# Mutating a minibinder against a BrnT family toxin

The surface this binder covered was a stretch of beta sheet, with exposed valines and an isoleucine at its centre and lysines and arginines on the neighbouring helices. It belonged to our target, a BrnT family toxin from Pseudomonadota.

The target sequence was: MEIEFDPAKDEINREKHGASLALAEDVLSDPGRIDLVDTRIDYSEDRTVTYGRVKGRVWVCVFTRRGSAYRPISGRKANDRETKRYHDTPR

The 86-residue helical binder started as: SIIDLLYEFADKINEEYPDSLEEMNRHMSDFLEKYPGVDFPDSVFRVLDGELFERLVKRMGAPPDMYAGIMINNLEFLINDIPEAQ

Backbone model:
């Protein structure tokens, strides 16, 4: 898979959320990941949210897609309710 | 900055875990009333619009315990689109 992101946004994500946007590759590689499609009005690109487990912790990546490339814009630790849902969802 | 205020709101949502439309709407209103002198762009008011949020979670079929996470994710999309004024 192809991942590309803005280095300035990567620096912000490291400061705010303690991880590089490069984490998105690991999140997308989780075979148990949960993908949500956010279709809010006014976006010209597909926007997606993926919950994926990386090294025992559930993360949430928010990204857009352009062709075959994934463009992560944030990556954060899942909150307690999101973590429980990840583990409790049959799949 | 507006971005800092939006992160503050996201942190509040994560802490309070609103799990009803009524609670979520109250948090949105409280935030906007707390900062009446801030010239928020229209995109902020769209994300913090109770009717639009309700339509989103109904379209997604989201149970109430997902509302907080959905709002936080939408705030991240919003923050990504806002030019930072320095």

Every structure and outcome here was computed, so treat the effects as likely but untested predictions.

At the start, the binder's fifth helix lay across the sheet, with its N73 and F77 both resting on target V49 and V62. Each mutant was made from the best design so far, which I'll call the incumbent.

## P63->D

We began in a binder loop, where P63->D replaced a proline that only grazed target R85. Relative to the starting design, the mutation was predicted to favor complex formation. The aspartate lay against R85 and formed a salt bridge, so charge pairing was the likely reason. Binder D65 also gained a bridge to target R81, although some packing on target D38 and K9 was lost. This mutant became the incumbent.

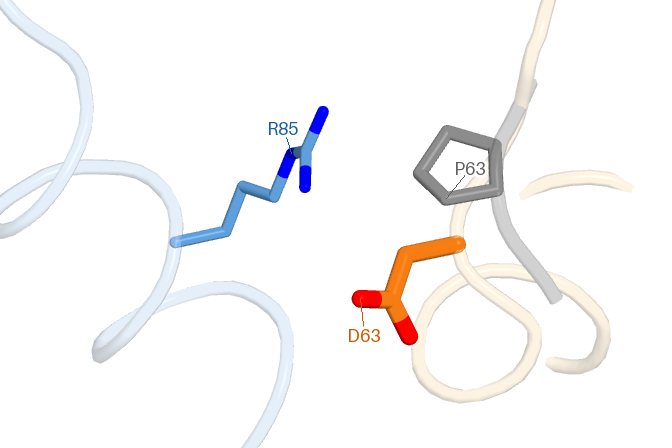
P63->D is shown beside target R85, with the old side chain gray, the new one orange and the target residue blue. In every panel, a dashed line is a polar contact in that particular model; the text goes by what most predictions agree on, which may be fewer bonds.

## N73->E

Binder N73 sat on target V49 and V62 and hydrogen-bonded to Y51 and R76. Taken on its own, N73->E appeared in the model to disfavor binding severely. No reliable pose emerged, and the mutation was dropped. Presumably a longer, charged side chain fitted poorly against the valines, even with an arginine nearby.

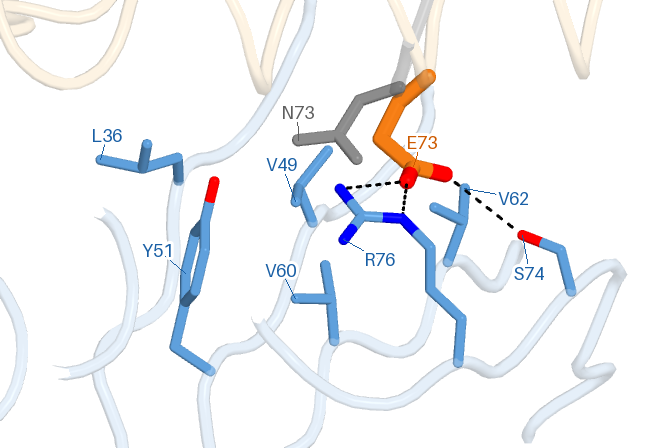
N73->E is shown among target V49, Y51, V62 and R76.

## D63->E and E76->K

Here D63->E lengthened the binder's partner for target R85, while E76->K reversed the charge of a fifth-helix residue that hydrogen-bonded to target H17 and touched S74. The computed verdict on the pair was strongly detrimental. The binder could not be placed with confidence, and neither mutation was kept. I would suspect the charge reversal on this basic surface, but neither change was tested alone.

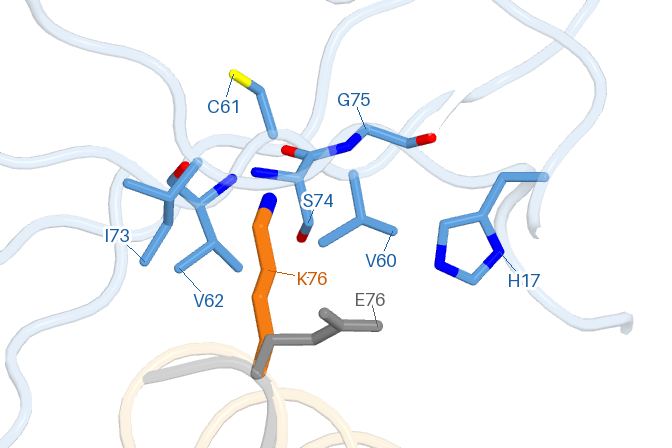
E76->K is overlaid on the earlier design's pose, near target H17, V62 and S74.

## E76->Y

E76->Y put an aromatic ring in place of that same glutamate, beside target H17 and S74. The binder bearing it was predicted to engage the target far less tightly than the incumbent. There was no trustworthy pose to inspect, but the ring probably could not reproduce the glutamate's polar fit. The glutamate stayed.

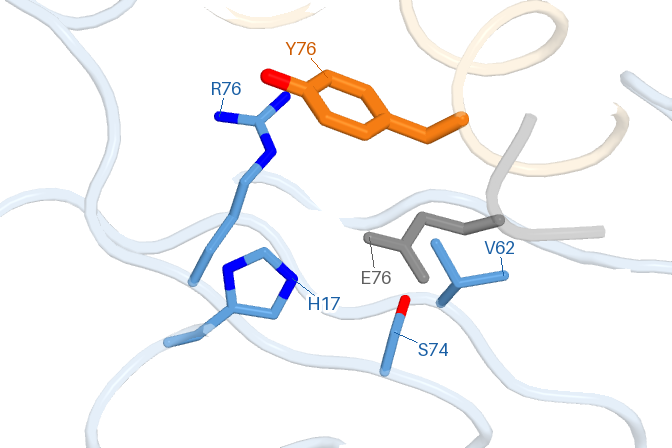
E76->Y is shown with target H17, V62, S74 and R76.

## N80->W

One turn along the helix, N80->W replaced an asparagine that hydrogen-bonded to target K9 and leaned on I73. As for the consequences, predicted binding worsened greatly. Tryptophan touched both residues but bonded to K9 through its backbone. Farther away, binder D65 lost its bridge to target R81, and binder M66 lost contact with target E82. The bulky ring may have shifted the whole helix, and it was not kept.

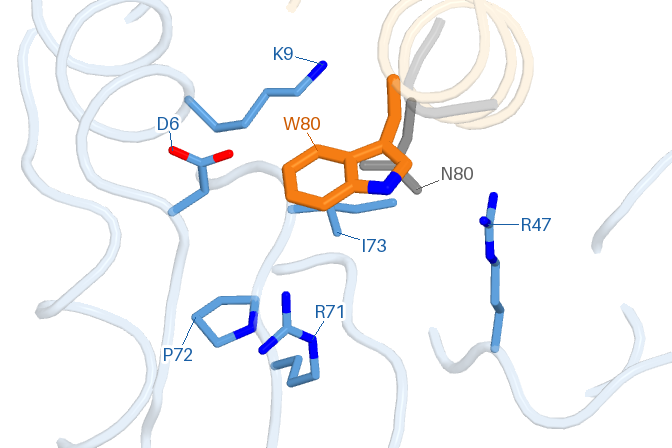
N80->W is shown with target K9, R47 and I73.

## M66->Y

Near the start of that helix, M66->Y changed a methionine lying against target E82 and R85. Relative to the incumbent, it seemed in the model to disfavor complex formation. Tyrosine touched the same two residues, so the contacts did not explain the loss. Perhaps the flexible methionine, which was retained, settled between them more easily.

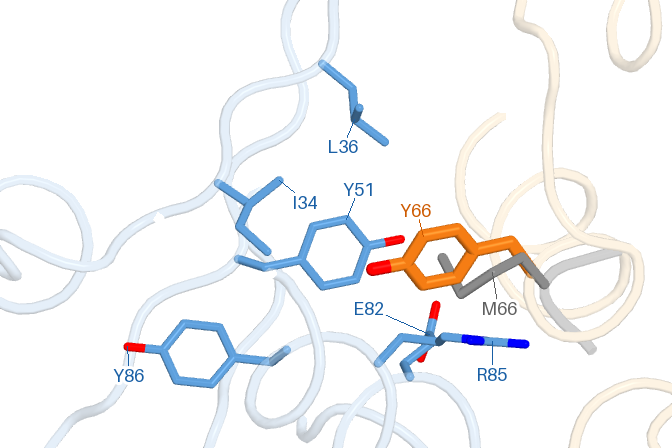
M66->Y is shown among target L36, Y51, E82 and R85.

## Y17->Q

In the loop after the binder's first helix, Y17 rested on target N79. Taken on its own, Y17->Q was predicted to favor binding. Glutamine kept that contact, added packing against target R81, and hydrogen-bonded to that arginine through its own backbone. A slimmer side chain may have let the loop sit more snugly. This mutant took over as incumbent, carrying D63 with it.

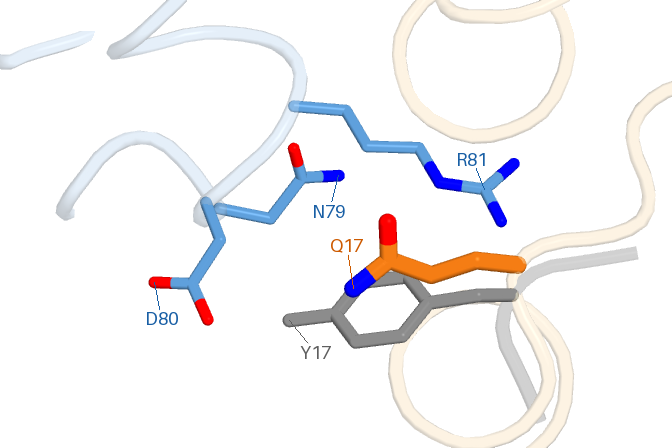
Y17->Q is shown beside target N79, D80 and R81.

## D63->Q and E76->Q

This mutant turned two binder acids into amides: D63->Q at the salt bridge to target R85, and E76->Q at a residue then hydrogen-bonded to target H17 and S74. The predicted verdict was detrimental. Q63 still touched R85 without the bridge, and Q76 held S74 but lost H17. Binder D65 switched from target R81 to R85, and binder Q17 lost its packing on R81. Losing negative charge probably hurt, though I can't divide the blame between the sites. Both acids stayed.

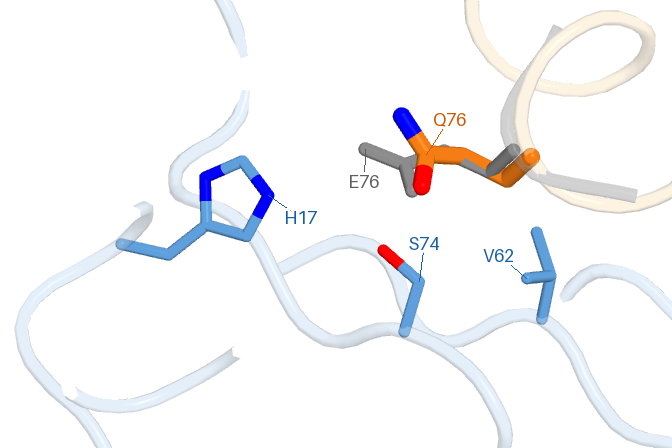
E76->Q is shown with target H17, V62 and S74.

## I72->G

I72->G removed a fifth-helix side chain that lay against target R76. The resulting binder was expected to engage the target much less tightly than the incumbent. It found no dependable pose and was set aside. Glycine offers almost no packing surface and also tends to loosen helices, so either effect could have been responsible.

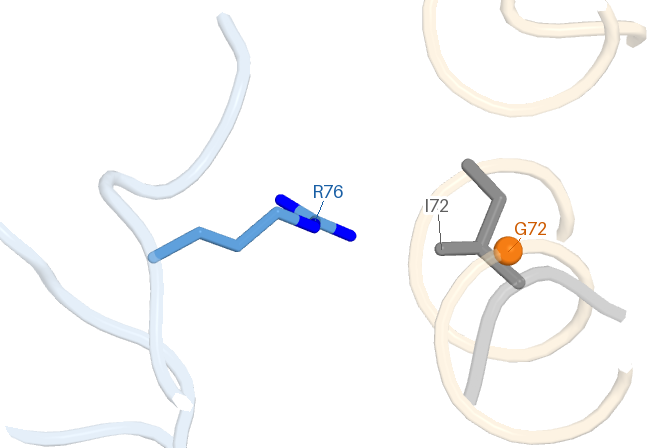
I72->G is shown next to target R76.

## M60->W

Over on the binder's fourth helix, M60->W enlarged a residue that only brushed target L36. In the prediction, binding held about steady. Tryptophan made similarly faint contact with target V37 and D38, suggesting that the extra bulk found no pocket to fill. The incumbent kept its methionine.

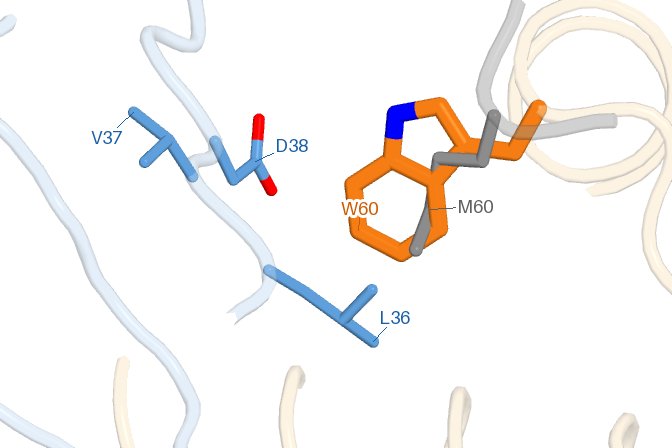
M60->W is shown with target L36, V37 and D38.

## N73->I

N73->I put a hydrophobic side chain where the binder's asparagine touched target V49 and V62 and bonded to Y51 and R76. Compared with the incumbent, it was predicted to disfavor complex formation. Isoleucine packed against target V49, V60 and V62, and the binder's fourth helix gained contacts with target T39 and I41, but both hydrogen bonds vanished. Together with the glutamate mutant, this suggested a site suited to a compact, neutral, hydrogen-bonding group. Asparagine remained.

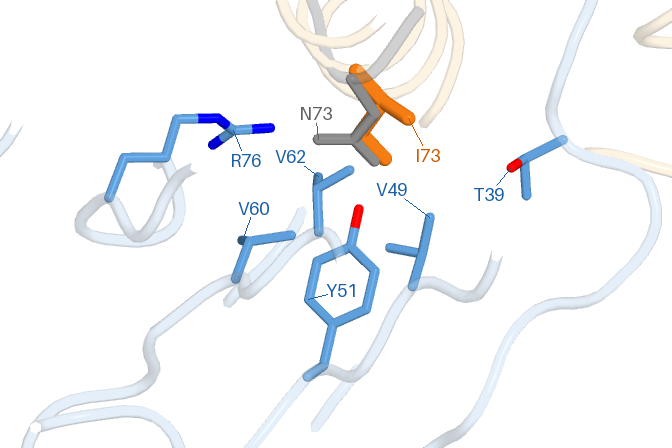
N73->I is shown among target V49, Y51, V60, V62 and R76.

## L56->Y

Binder L56, on the fourth helix, leaned on target R40. By itself, L56->Y appeared roughly binding-neutral in the model. Tyrosine kept R40 and also reached target D38, but extra contact with this loop apparently bought little. The mutation was not carried forward.

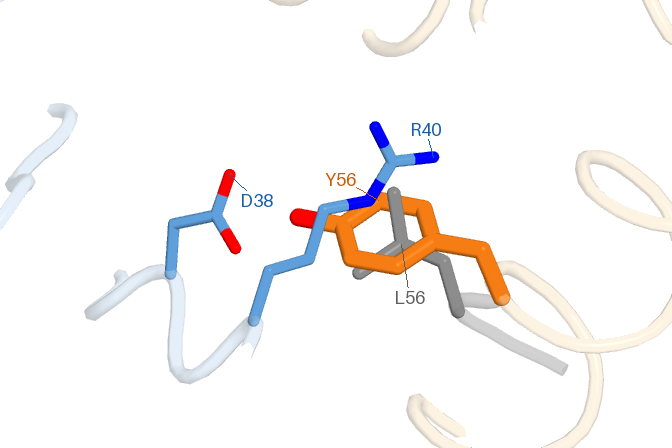
L56->Y is shown beside target D38 and R40.

## L56->R

L56->R brought a positive charge to the same position, again replacing the leucine against target R40. The computed verdict was inconsequential. Arginine formed a salt bridge with target D38 while sitting close to the positive R40, so attraction and repulsion may have cancelled. Given the tyrosine result, the position may simply have been tolerant. Leucine stayed.

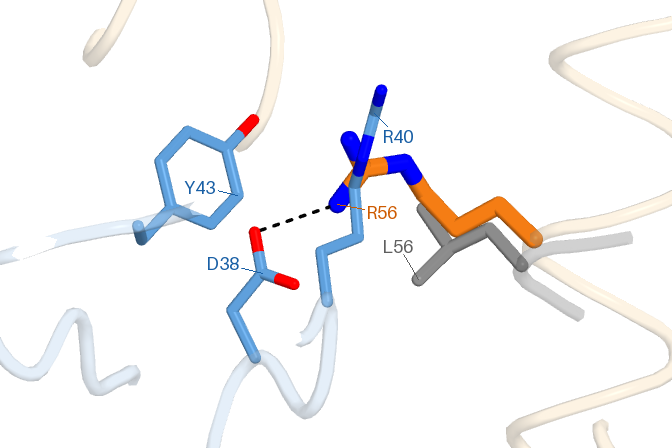
L56->R is shown with target D38, R40 and Y43.

## N74->V and P83->L

Two fifth-helix mutations came together: N74->V, at a residue that skimmed target D38, R40 and R47, and P83->L, at one with no lasting target contact. The binder bearing both was predicted to engage the target more tightly than the incumbent. Valine made no consistent contact, whereas leucine settled on target I12. Binder E84 gained a salt bridge to target K9, while binder D19 and D63 lost packing on target R81 and R85, respectively. Replacing proline may have steadied the helix end while adding a hydrophobic contact, but neither mutation was isolated. Both entered the new incumbent.

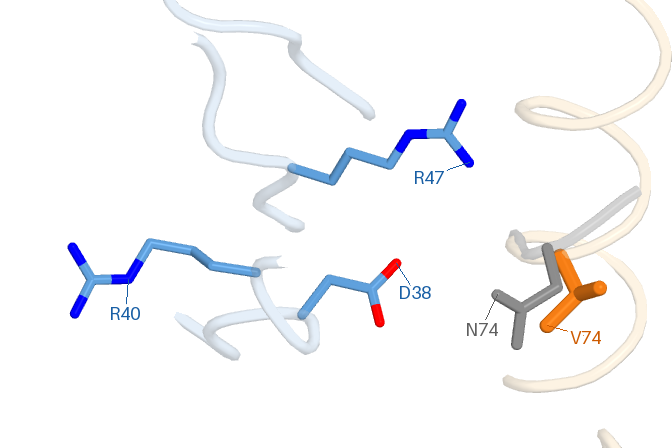
N74->V is shown with target D38, R40 and R47.

## E76->N

E76->N substituted a short amide for the binder glutamate that bonded to target H17 and touched S74. Here, predicted binding worsened sharply, and the mutant was discarded without a credible pose. Asparagine lacks both the reach and the charge of glutamate. Since the glutamine-containing mutant had suffered less, length and shape probably mattered here, perhaps alongside charge.

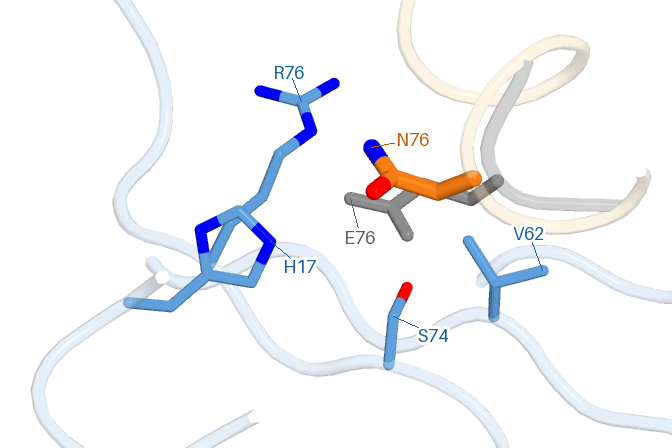
E76->N is overlaid on the earlier design's pose, near target H17, V62, S74 and R76.

## D65->E

D65->E lengthened a binder acid that lay against target R81 and formed a salt bridge with it. Relative to the incumbent, it seemed to leave modelled complex formation essentially unaffected. Glutamate bridged to target R85 instead, plausibly an even trade of one arginine for another. Aspartate was retained.

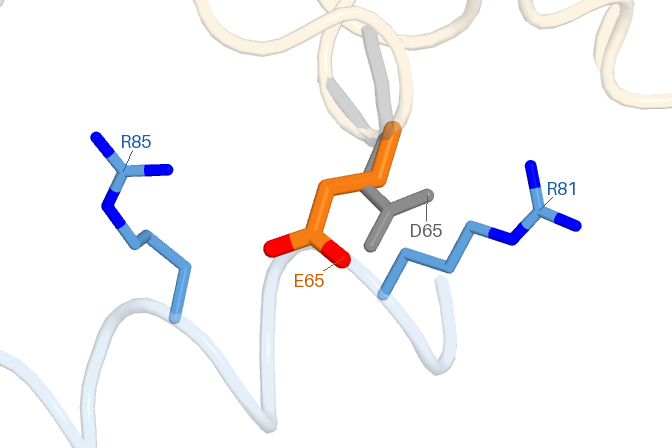
D65->E is shown with target R81 and R85.

## The design with Y17->Q, P63->D, N74->V and P83->L

The best design overall carried these four mutations. It was predicted to be far better than the start, and its interface was modelled with confidence.

Its sequence was: SIIDLLYEFADKINEEQPDSLEEMNRHMSDFLEKYPGVDFPDSVFRVLDGELFERLVKRMGADPDMYAGIMINVLEFLINDILEAQ

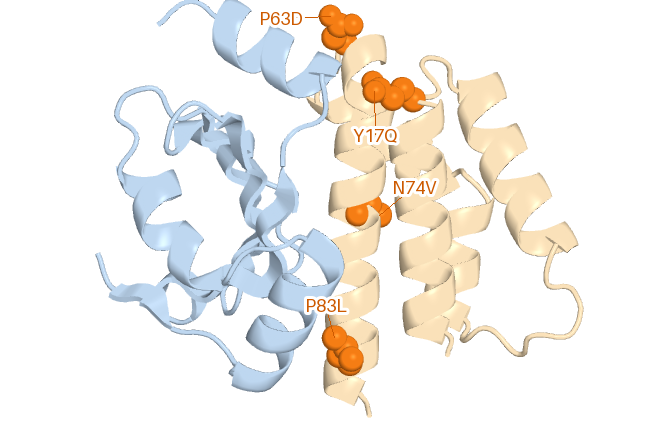
The whole final complex is shown with the target pale blue, the binder pale orange and the side chains that differ from the start as orange spheres.

So what did this target want from a binder? The predictions favored a helix across the sheet with closely fitted polar side chains. These were a neutral amide at binder position 73 for target Y51 and R76, a glutamate at 76 for target H17, and a small polar residue at 80 for target K9. Around them, binder I72 covered target R76, and binder F77, which was never mutated, covered target R47, V62 and I73.

At the edges, the predictions favored acids facing the target's basic residues: binder D63 to R85, D65 to R81 and E84 to K9. They preferred glutamine at binder position 17 and methionine at 66 to tyrosine. They also favored a leucine at 83 reaching target I12, at least when paired with valine at 74. Binder positions 56 and 60 tolerated the larger residues tried, without benefit.

The changes to avoid, by these predictions, were a large ring at binder position 80, glycine at 72, an acid or a purely hydrophobic residue at 73, and any of the tested replacements for E76. On this surface, additional packing was not predicted to make up for losing well-placed hydrogen bonds.